User: The target is a DUF1311 domain-containing protein from Akkermansia, possibly just one domain of it: MIFNGKMDIKIRNHMKKKTITVMMAALLGTVFAPAQEPAPVNTPGKEDPELTELTARLDESTGDRAANIVRGELFAYWDRRLNKAYQALMKYYAARSSMIAELKKSQRAWISERDVTLSFYRLCLKGGNAEVVEDGWFNVNALSLEISLIKDRCLLLEDLLVLVKDNEL

The starting design is a 73-residue minibinder: SEEAQFEETARILEIGIELLEEDDDDEDSEELQDATIGLAFAIIYTNADQGNRFSGFADRLRAVQSARRLRRL

The predicted pose of the binder on its target:
Amino acid sequence: MIFNGKMDIKIRNHMKKKTITVMMAALLGTVFAPAQEPAPVNTPGKEDPELTELTARLDESTGDRAANIVRGELFAYWDRRLNKAYQALMKYYAARSSMIAELKKSQRAWISERDVTLSFYRLCLKGGNAEVVEDGWFNVNALSLEISLIKDRCLLLEDLLVLVKDNEL
Amino acid sequence: SEEAQFEETARILEIGIELLEEDDDDEDSEELQDATIGLAFAIIYTNADQGNRFSGFADRLRAVQSARRLRRL
């Protein structure tokens, strides 16, 4: 029996994050494609090709492994899109420091509320007993809620940007 | 063996999460970090039936994600 050691963080002190990311992709049987440009922000359209493709791949996936790969990609997609919406609002208000402060306050509060909501939801999935061991069903439900929360915040910020621009607010 | 593949998977995930936890924004693009986080969650999902070890990885990864979001403010 050759392998039974603990992970040694120092085995690869010089390892770059790119290398570990490629190894992760290999574990999933997928090709690492970090240069897949996030689609330019499509003002008010719903036709984002990346989102359409991800949705179709999820719908067509068979088995938990294939679906979970797509769910991870959906998570990364909405996180990127949320950050772009937030940065667009920051840019819109760049000359108005009090509006910047309020936007940061709102985003900070959302991050805190999301984290508390996920914590409560995880406890609900355990029937209120923190000692219950988390299984695949539990983990899929928890991640799915996190994706939904990020998506909802993203859409809210995007809608707000459209509103303030259209009305010169 | 299955157990050997599980332990290698856990080792790779541990290294990736530790690198994310130690991250200075200057060394990596946001694109690379987002991809790494997404792949790590996908690996955690794939191995979700392996008990608390992978749940612990998910908790650490969420903490990294929250810290990154706060820094972007």
């Amino acid at each position: 029996m050759i392998f039974n050691g603990k992970m040694d963080i120092k085995i690869r002190n010089h390892m770059k994050k790119k290398t570990i990311t490629v190894m992760m992709a290999a574990l999933l049987g997928t090709v690492f494609a970090p240069a897949q440009e996030p689609a330019p922000v499509n003002t008010p359209g719903k036709e984002d090709p990346e989102l359409t493709e991800l949705t179709a791949r999820l719908d067509e996936s068979t088995g938990d492994r294939a679906a979970n790969i797509v769910r991870g990609e959906l998570f990364a997609y909405w996180d990127r899109r949320l950050n772009k919406a937030y940065q667009a609002l920051m840019k819109y208000y760049a000359a108005r420091s009090s509006m910047i402060a309020e936007l940061k306050k709102s985003q900070r509060a959302w991050i805190s509320e999301r984290d508390v909501t996920l914590s409560f939801y995880r406890l609900c999935l355990k029937g209120g007993n923190a000692e219950v061991v988390e299984d695949g069903w539990f983990n899929v439900n928890a991640l799915s809620l996190e994706i939904s929360l990020i998506k909802d915040r993203c859409l809210l910020l995007e809608d707000l940007l459209v509103l303030v621009k259209d009305n010169e607010l | 063996s299955e157990e050997a593949q599980f332990e290698e998977t856990a080792r790779i995930l541990e290294i990736g999460i530790e690198l994310l936890e130690e991250d200075d924004d200057d060394e990596d693009s946001e694109e690379l970090q987002d991809a790494t986080i997404g792949l790590a969650f996908a690996i955690i999902y794939t191995n979700a039936d392996q008990g608390n070890r992978f749940s612990g990885f998910a908790d650490r990864l969420r903490a990294v994600q929250s810290a990154r979001r706060l820094r972007r403010l």

Where do they meet?

Reply: Every structure and binding effect described here is computed, not measured. The binder's first helix and part of its second cover a hydrophobic stretch of the target that includes Ile20, Met24, Leu27 and Leu28. The second helix also reaches target Asn68, Phe75 and Asn139. The third lies along a more charged surface, with target Asp79, Arg114 and Glu146 alongside hydrophobic Ile111.

User: What happens in the first step, D28Y+E31I+L39A?

Reply: Binder Asp28, in a loop, has no steady target contact. In the second helix, Glu31 grazes target Pro34 and Ala35, and Leu39 rests against target Met24 and Ala25. Predicted binding is weaker, so the starting design stays. The variant has no reliable placement. Alanine may leave a hydrophobic gap, but the other replacements could also be responsible.

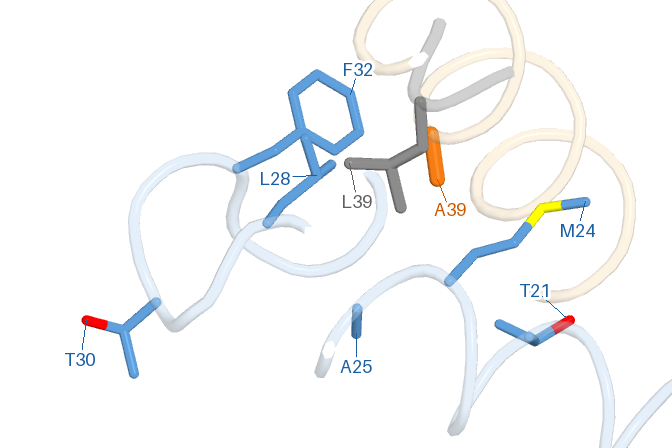
L39A is shown near target Met24, Ala25 and Leu28, with the old side chain gray, the new one orange and target residues blue. Only one of the repeated predictions is pictured each time, with dashes for its possible hydrogen bonds; the text follows the consensus of the predictions, so the two can differ.

User: What about Y45N?

Reply: Binder Tyr45, in the second helix, lies against target Asn68, Asn139 and Leu143, and its backbone hydrogen-bonds to Asn68. The variant is less likely to bind, by the model, and is dropped. Its pose is uncertain. With nothing else changed, the small amide probably cannot make up for the ring's packing.

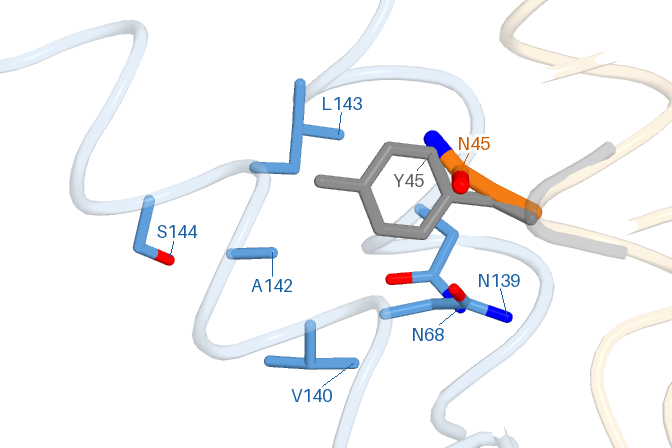
Y45N is shown with target Asn68, Asn139 and Leu143.

User: And E7Y+R11I+I12W, in the first helix?

Reply: Binder Glu7 and Arg11 have no lasting target partners, while Ile12 nestles among target Ile20, Met23, Met24 and Leu27. Predicted binding is reduced relative to the start, with no dependable pose. Tryptophan may be too bulky there, though its effect is not isolated.

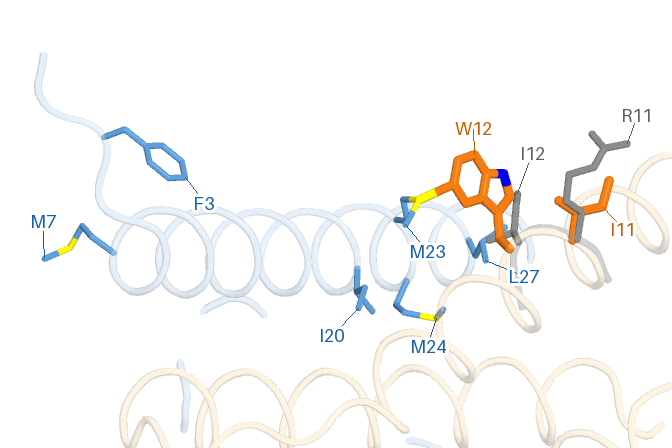
I12W and R11I are shown with target Ile20, Met23, Met24 and Leu27.

User: How does R11W+R62K fare?

Reply: Binder Arg11 makes no steady contact. Arg62, in the third helix, forms a salt bridge with target Glu146 but sits near positive target Arg122. Predicted binding is weaker than at the start, and the new contacts are unclear. Lysine keeps the charge but may reach the glutamate less well; the tryptophan could matter too.

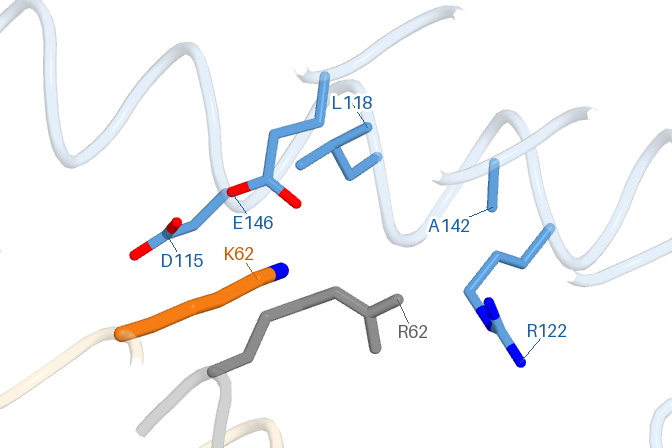
R62K is shown with target Leu118, Arg122 and Glu146.

User: What does E7D+E8I+L39V do?

Reply: Binder Glu7 and Glu8 do not consistently touch the target, whereas Leu39 meets target Met24 and Ala25. By the model, this variant is less likely to bind than the start, and it cannot be placed reliably. Valine, like alanine, may be too short, although neither comes as a lone replacement.

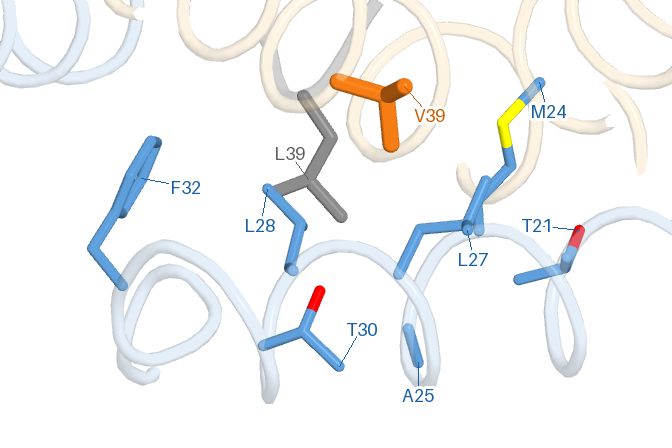
L39V is shown with target Met24, Ala25 and Leu28.

User: And E31R+L32Y+I43V?

Reply: In the binder's second helix, Glu31 brushes target Pro34 and Ala35, Leu32 lies against target Lys17, Lys18, Thr21 and Phe32, and Ile43 covers target Met24, Leu27 and Leu28. Predicted binding is reduced, leaving the start as the best design so far. No clear pose emerges. Enlarging one packed side chain while shrinking another plausibly spoils the fit.

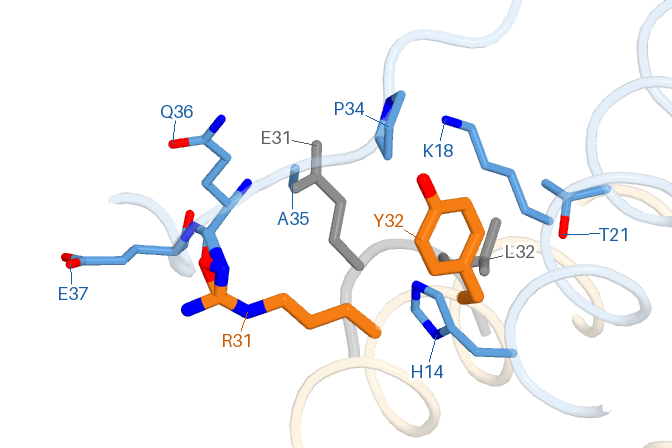
L32Y and E31R are shown with target Lys18, Thr21, Pro34 and Ala35.

User: What about R69Y?

Reply: Binder Arg69, in the third helix, forms a salt bridge with target Asp79 and presses against target Ile111 and the similarly charged Arg114. Predicted binding is much stronger, and this becomes the best design so far. Tyr69 hydrogen-bonds to target Asp79 and fits against its neighbours Leu82, Asn83, Trp110 and Ile111. Binder Tyr45 also gains hydrogen bonds with target Asn139 and Glu146. Tyrosine probably suits position 69 because its ring fills a largely hydrophobic pocket and its hydroxyl satisfies the aspartate, without repelling target Arg114.

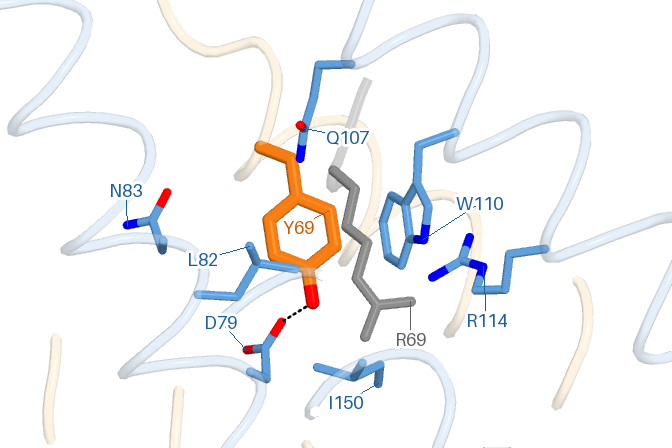
R69Y is shown with target Asp79, Leu82, Trp110 and Arg114.

User: What comes of adding I17L+D34R+R62H?

Reply: Binder Ile17, in the first helix, has no steady contact. Asp34, in the second, pairs with target Arg80 but lies near negative target Asp79. Binder Arg62 touches target Leu118 and pairs with Glu146, close to Arg122. Predicted binding is improved, so all three replacements carry forward.

Leu17 likewise lacks a target partner. Arg34 forms a salt bridge with target Asp79 and touches Ala76 and the like-charged Arg80. Binder His62 hydrogen-bonds to target Glu146 and rests against Arg122. Mostly neutral histidine may ease repulsion there, but the credit cannot be divided.

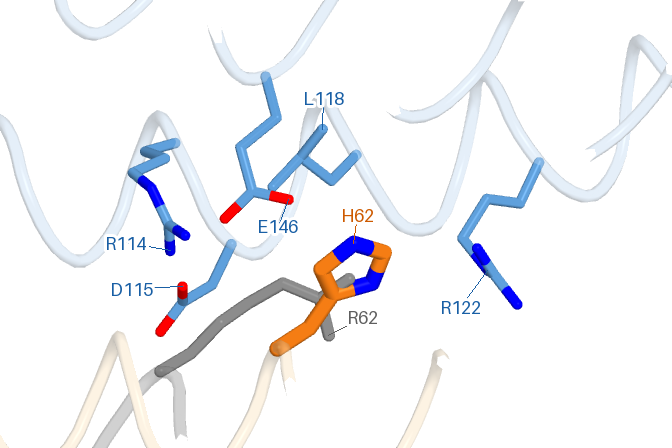
R62H is shown with target Leu118, Arg122 and Glu146.

User: How about Q33E+Y45N?

Reply: Binder Gln33, in the second helix, skims target Lys17. Tyr45 now contacts target Asn68, Arg71, Asn139, Val140 and Leu143, hydrogen-bonding to the Asn139 backbone. The model makes this variant far less likely to bind, and it is set aside. Its placement is uncertain, but lost ring packing is a plausible cause.

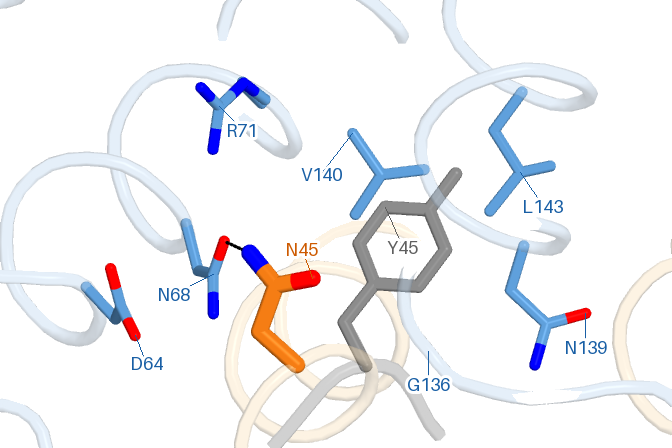
Y45N is shown with target Asn68, Arg71, Asn139 and Leu143.

User: And Y45N alone, on the best design so far?

Reply: Binder Tyr45 starts with those same contacts around target Asn139. Predicted binding is greatly reduced, so tyrosine stays. Asn45 touches only target Gly136. Binder Asp26 gains a salt bridge with target Lys17, while binder Glu31 loses one with target Arg80. Removing the ring without compensation seems to shift the wider interface.

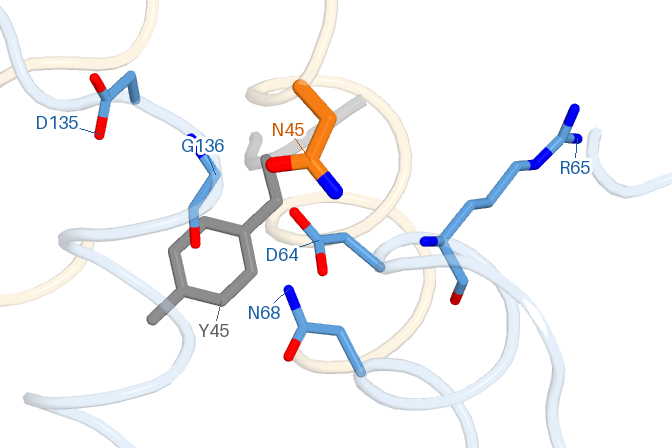
Y45N is shown near target Asn68 and Gly136, with the old binder laid onto the new pose.

User: What does H62M+Y69R do?

Reply: Binder His62 touches target Arg122 and hydrogen-bonds to Glu146. Binder Tyr69 hydrogen-bonds to target Asp79 amid Leu82, Trp110, Ile111, Arg114 and Ile150. Predicted binding is much weaker, and neither replacement is kept. There is no trustworthy pose. Undoing the favorable tyrosine replacement probably contributes, and methionine cannot reproduce histidine's hydrogen bond.

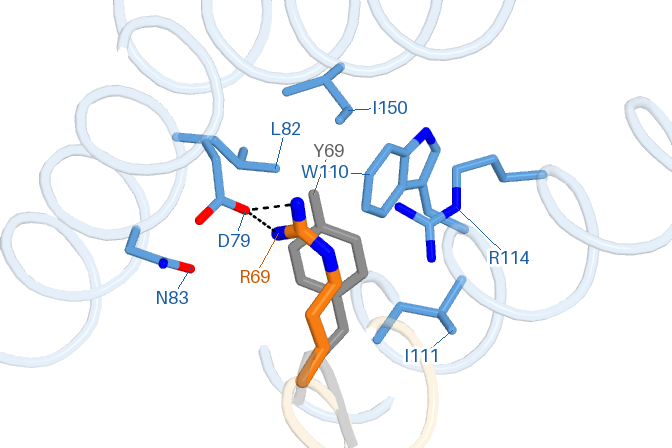
Y69R is shown with target Asp79, Trp110, Ile111 and Arg114.

User: And E31K+F41L?

Reply: Binder Glu31 touches target Ala35 and forms a salt bridge with target Arg80. Phe41, also in the second helix, leans on target Phe75 and Leu143. This pair is far less likely to bind, by the model, and is discarded. The new contacts are unknown. Charge reversal could turn attraction into repulsion, and leucine may cover less surface than the ring.

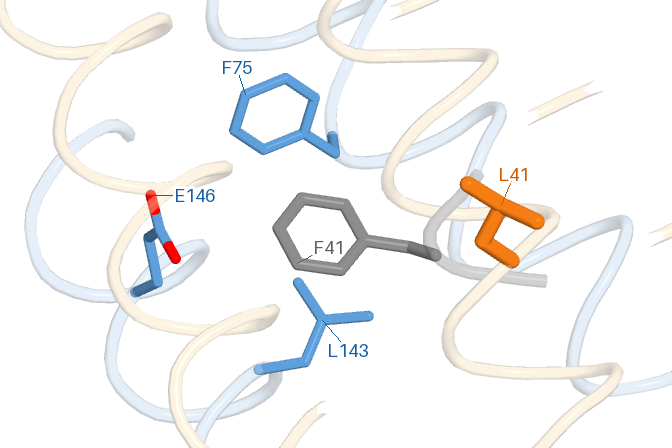
F41L is shown near target Phe75 and Leu143, with the variant laid onto the earlier design's pose.

User: What about Y45N+N47F?

Reply: Binder Tyr45 sits among target Asn68, Arg71, Asn139, Val140 and Leu143, while nearby binder Asn47 has no steady contact. Predicted binding is stronger, and both replacements join the best design so far. Asn45 now touches target Asn68, Asn139 and Val140, and Phe47 just grazes target Leu27, Leu28 and Arg65. Binder Asp49 gains a hydrogen bond to the backbone of target Gly136, though it nears negative Asp135.

Since Y45N alone does so poorly on the same design, N47F makes the difference. It may help seat the second helix, but its light contacts do not really explain the gain.

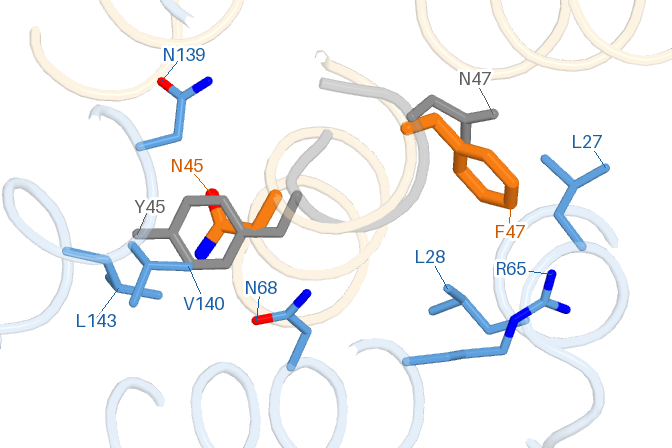
Y45N and N47F are shown with target Leu28, Arg65, Asn68 and Asn139.

User: How does D26E fare?

Reply: Binder Asp26, in a loop, forms a salt bridge with target Lys10. Predicted binding is sharply reduced, so aspartate remains. Glu26 finds no steady partner, and binder Ala35 loses contact with target Phe32. The charge is the same, which suggests that side-chain length or loop shape matters.

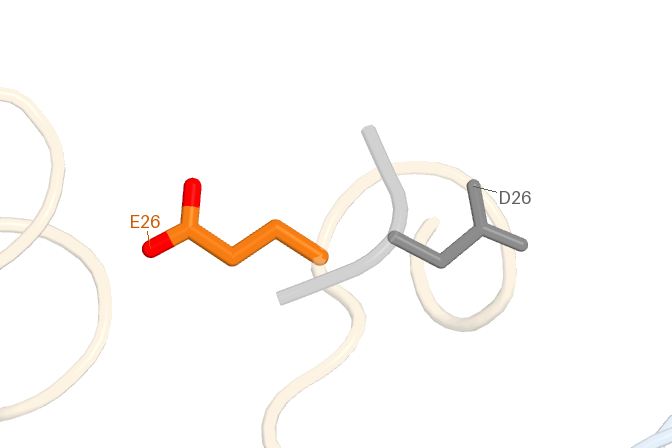
D26E is shown with the old binder laid onto the new pose and no target residue close enough to draw.

User: And L39K+T46M+D49M?

Reply: Binder Leu39 meets target Met24 and Ala25. Thr46, in the second helix, touches target Arg65 and hydrogen-bonds to target Asn68. Asp49, in the following loop, bonds to the backbone of target Gly136 near Asp135. Predicted binding is far weaker, and the set is dropped.

Lys39 lies against target Thr21, Met24, Ala25 and Leu28, binder Met46 touches target Leu28 and Arg65, and binder Met49 has no stable contact. Putting a charge on a hydrophobic patch and giving up hydrogen bonds could both be costly.

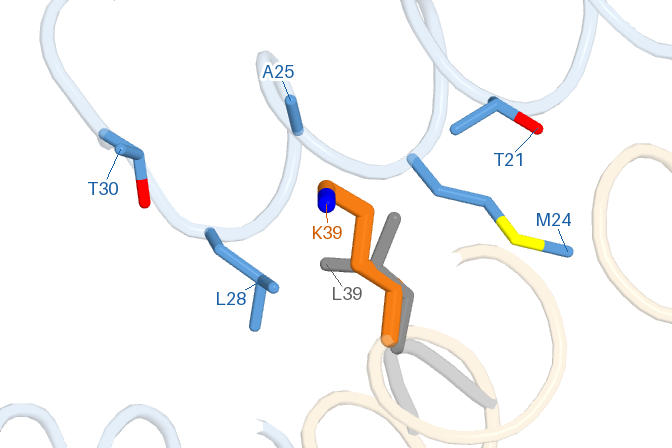
L39K is shown with target Thr21, Met24, Ala25 and Leu28.

User: What does I37L do?

Reply: Binder Ile37, in the second helix, rests on target Phe75. By the model, the variant is less likely to bind, so isoleucine stays. Leu37 still touches that ring. Binder Phe41 gains contact with target Arg71 and Gly72, but binder Ile12 loses target Ile20 and binder Asn45 loses target Asn139. Different branching may nudge the helix, though the local contact gives no explanation.

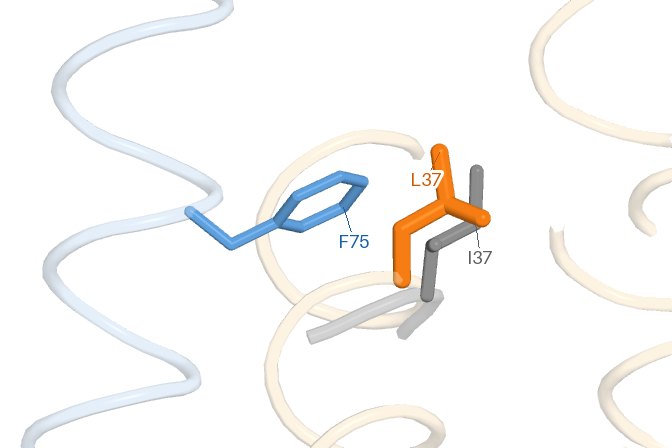
I37L is shown with target Phe75.

User: And A48I?

Reply: Binder Ala48, at the end of the second helix, sits against target Asp135. Predicted binding is much weaker, and alanine is retained. Ile48 touches the same residue, so the contacts explain little. A bulky hydrophobic group may fit poorly beside this acidic loop.

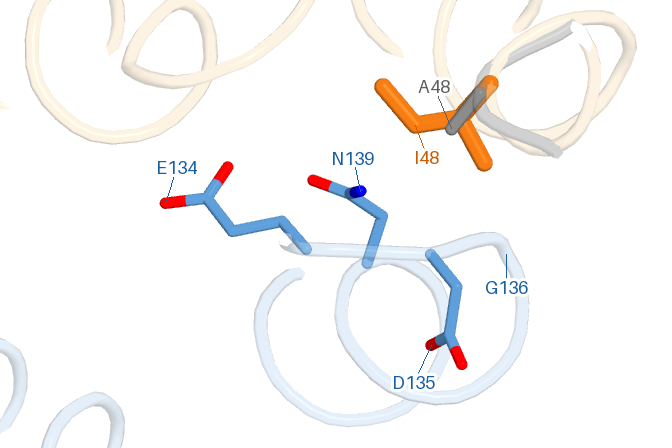
A48I is shown with target Glu134, Asp135, Gly136 and Asn139.

User: Which design is best overall, and what does this target want?

Reply: The best carries I17L+D34R+Y45N+N47F+R62H+R69Y, with a confidently modelled interface and much stronger predicted binding than the start: SEEAQFEETARILEIGLELLEEDDDDEDSEELQRATIGLAFAIINTFADQGNRFSGFADRLHAVQSARYLRRL

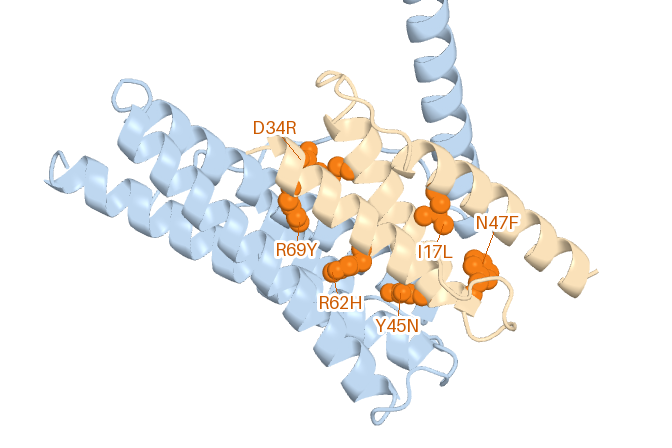
The whole final complex is shown with the target pale blue, the binder pale orange and side chains that differ from the start as orange spheres.

The predictions most clearly favor tyrosine at binder position 69, combining a ring against target Leu82, Trp110 and Ile111 with a hydrogen bond to Asp79. They also favor binder Arg34 near target Asp79 and binder His62, although these arrive together with Leu17, and His62 ultimately touches only target Leu118.

Hydrophobic side chains carry much of the modelled interface: binder Ile12, Leu32, Leu39 and Ile43 along the target helix around Met24, and binder Ile37 and Phe41 on target Phe75. Binder position 45 does better with tyrosine than asparagine unless Phe47 accompanies the asparagine. Polar support comes from binder Asp26, Glu31, Thr46 and Asp49, facing target Lys10, Arg80, Asn68 and Gly136 respectively.

On the binder, the predictions disfavor arginine at 69, bulky isoleucine at 48, and even the conservative D26E and I37L. Less certainly, because other replacements come with them, they argue against shortening or charging position 39, enlarging 12 or 32, making 31 positive and removing the ring at 41.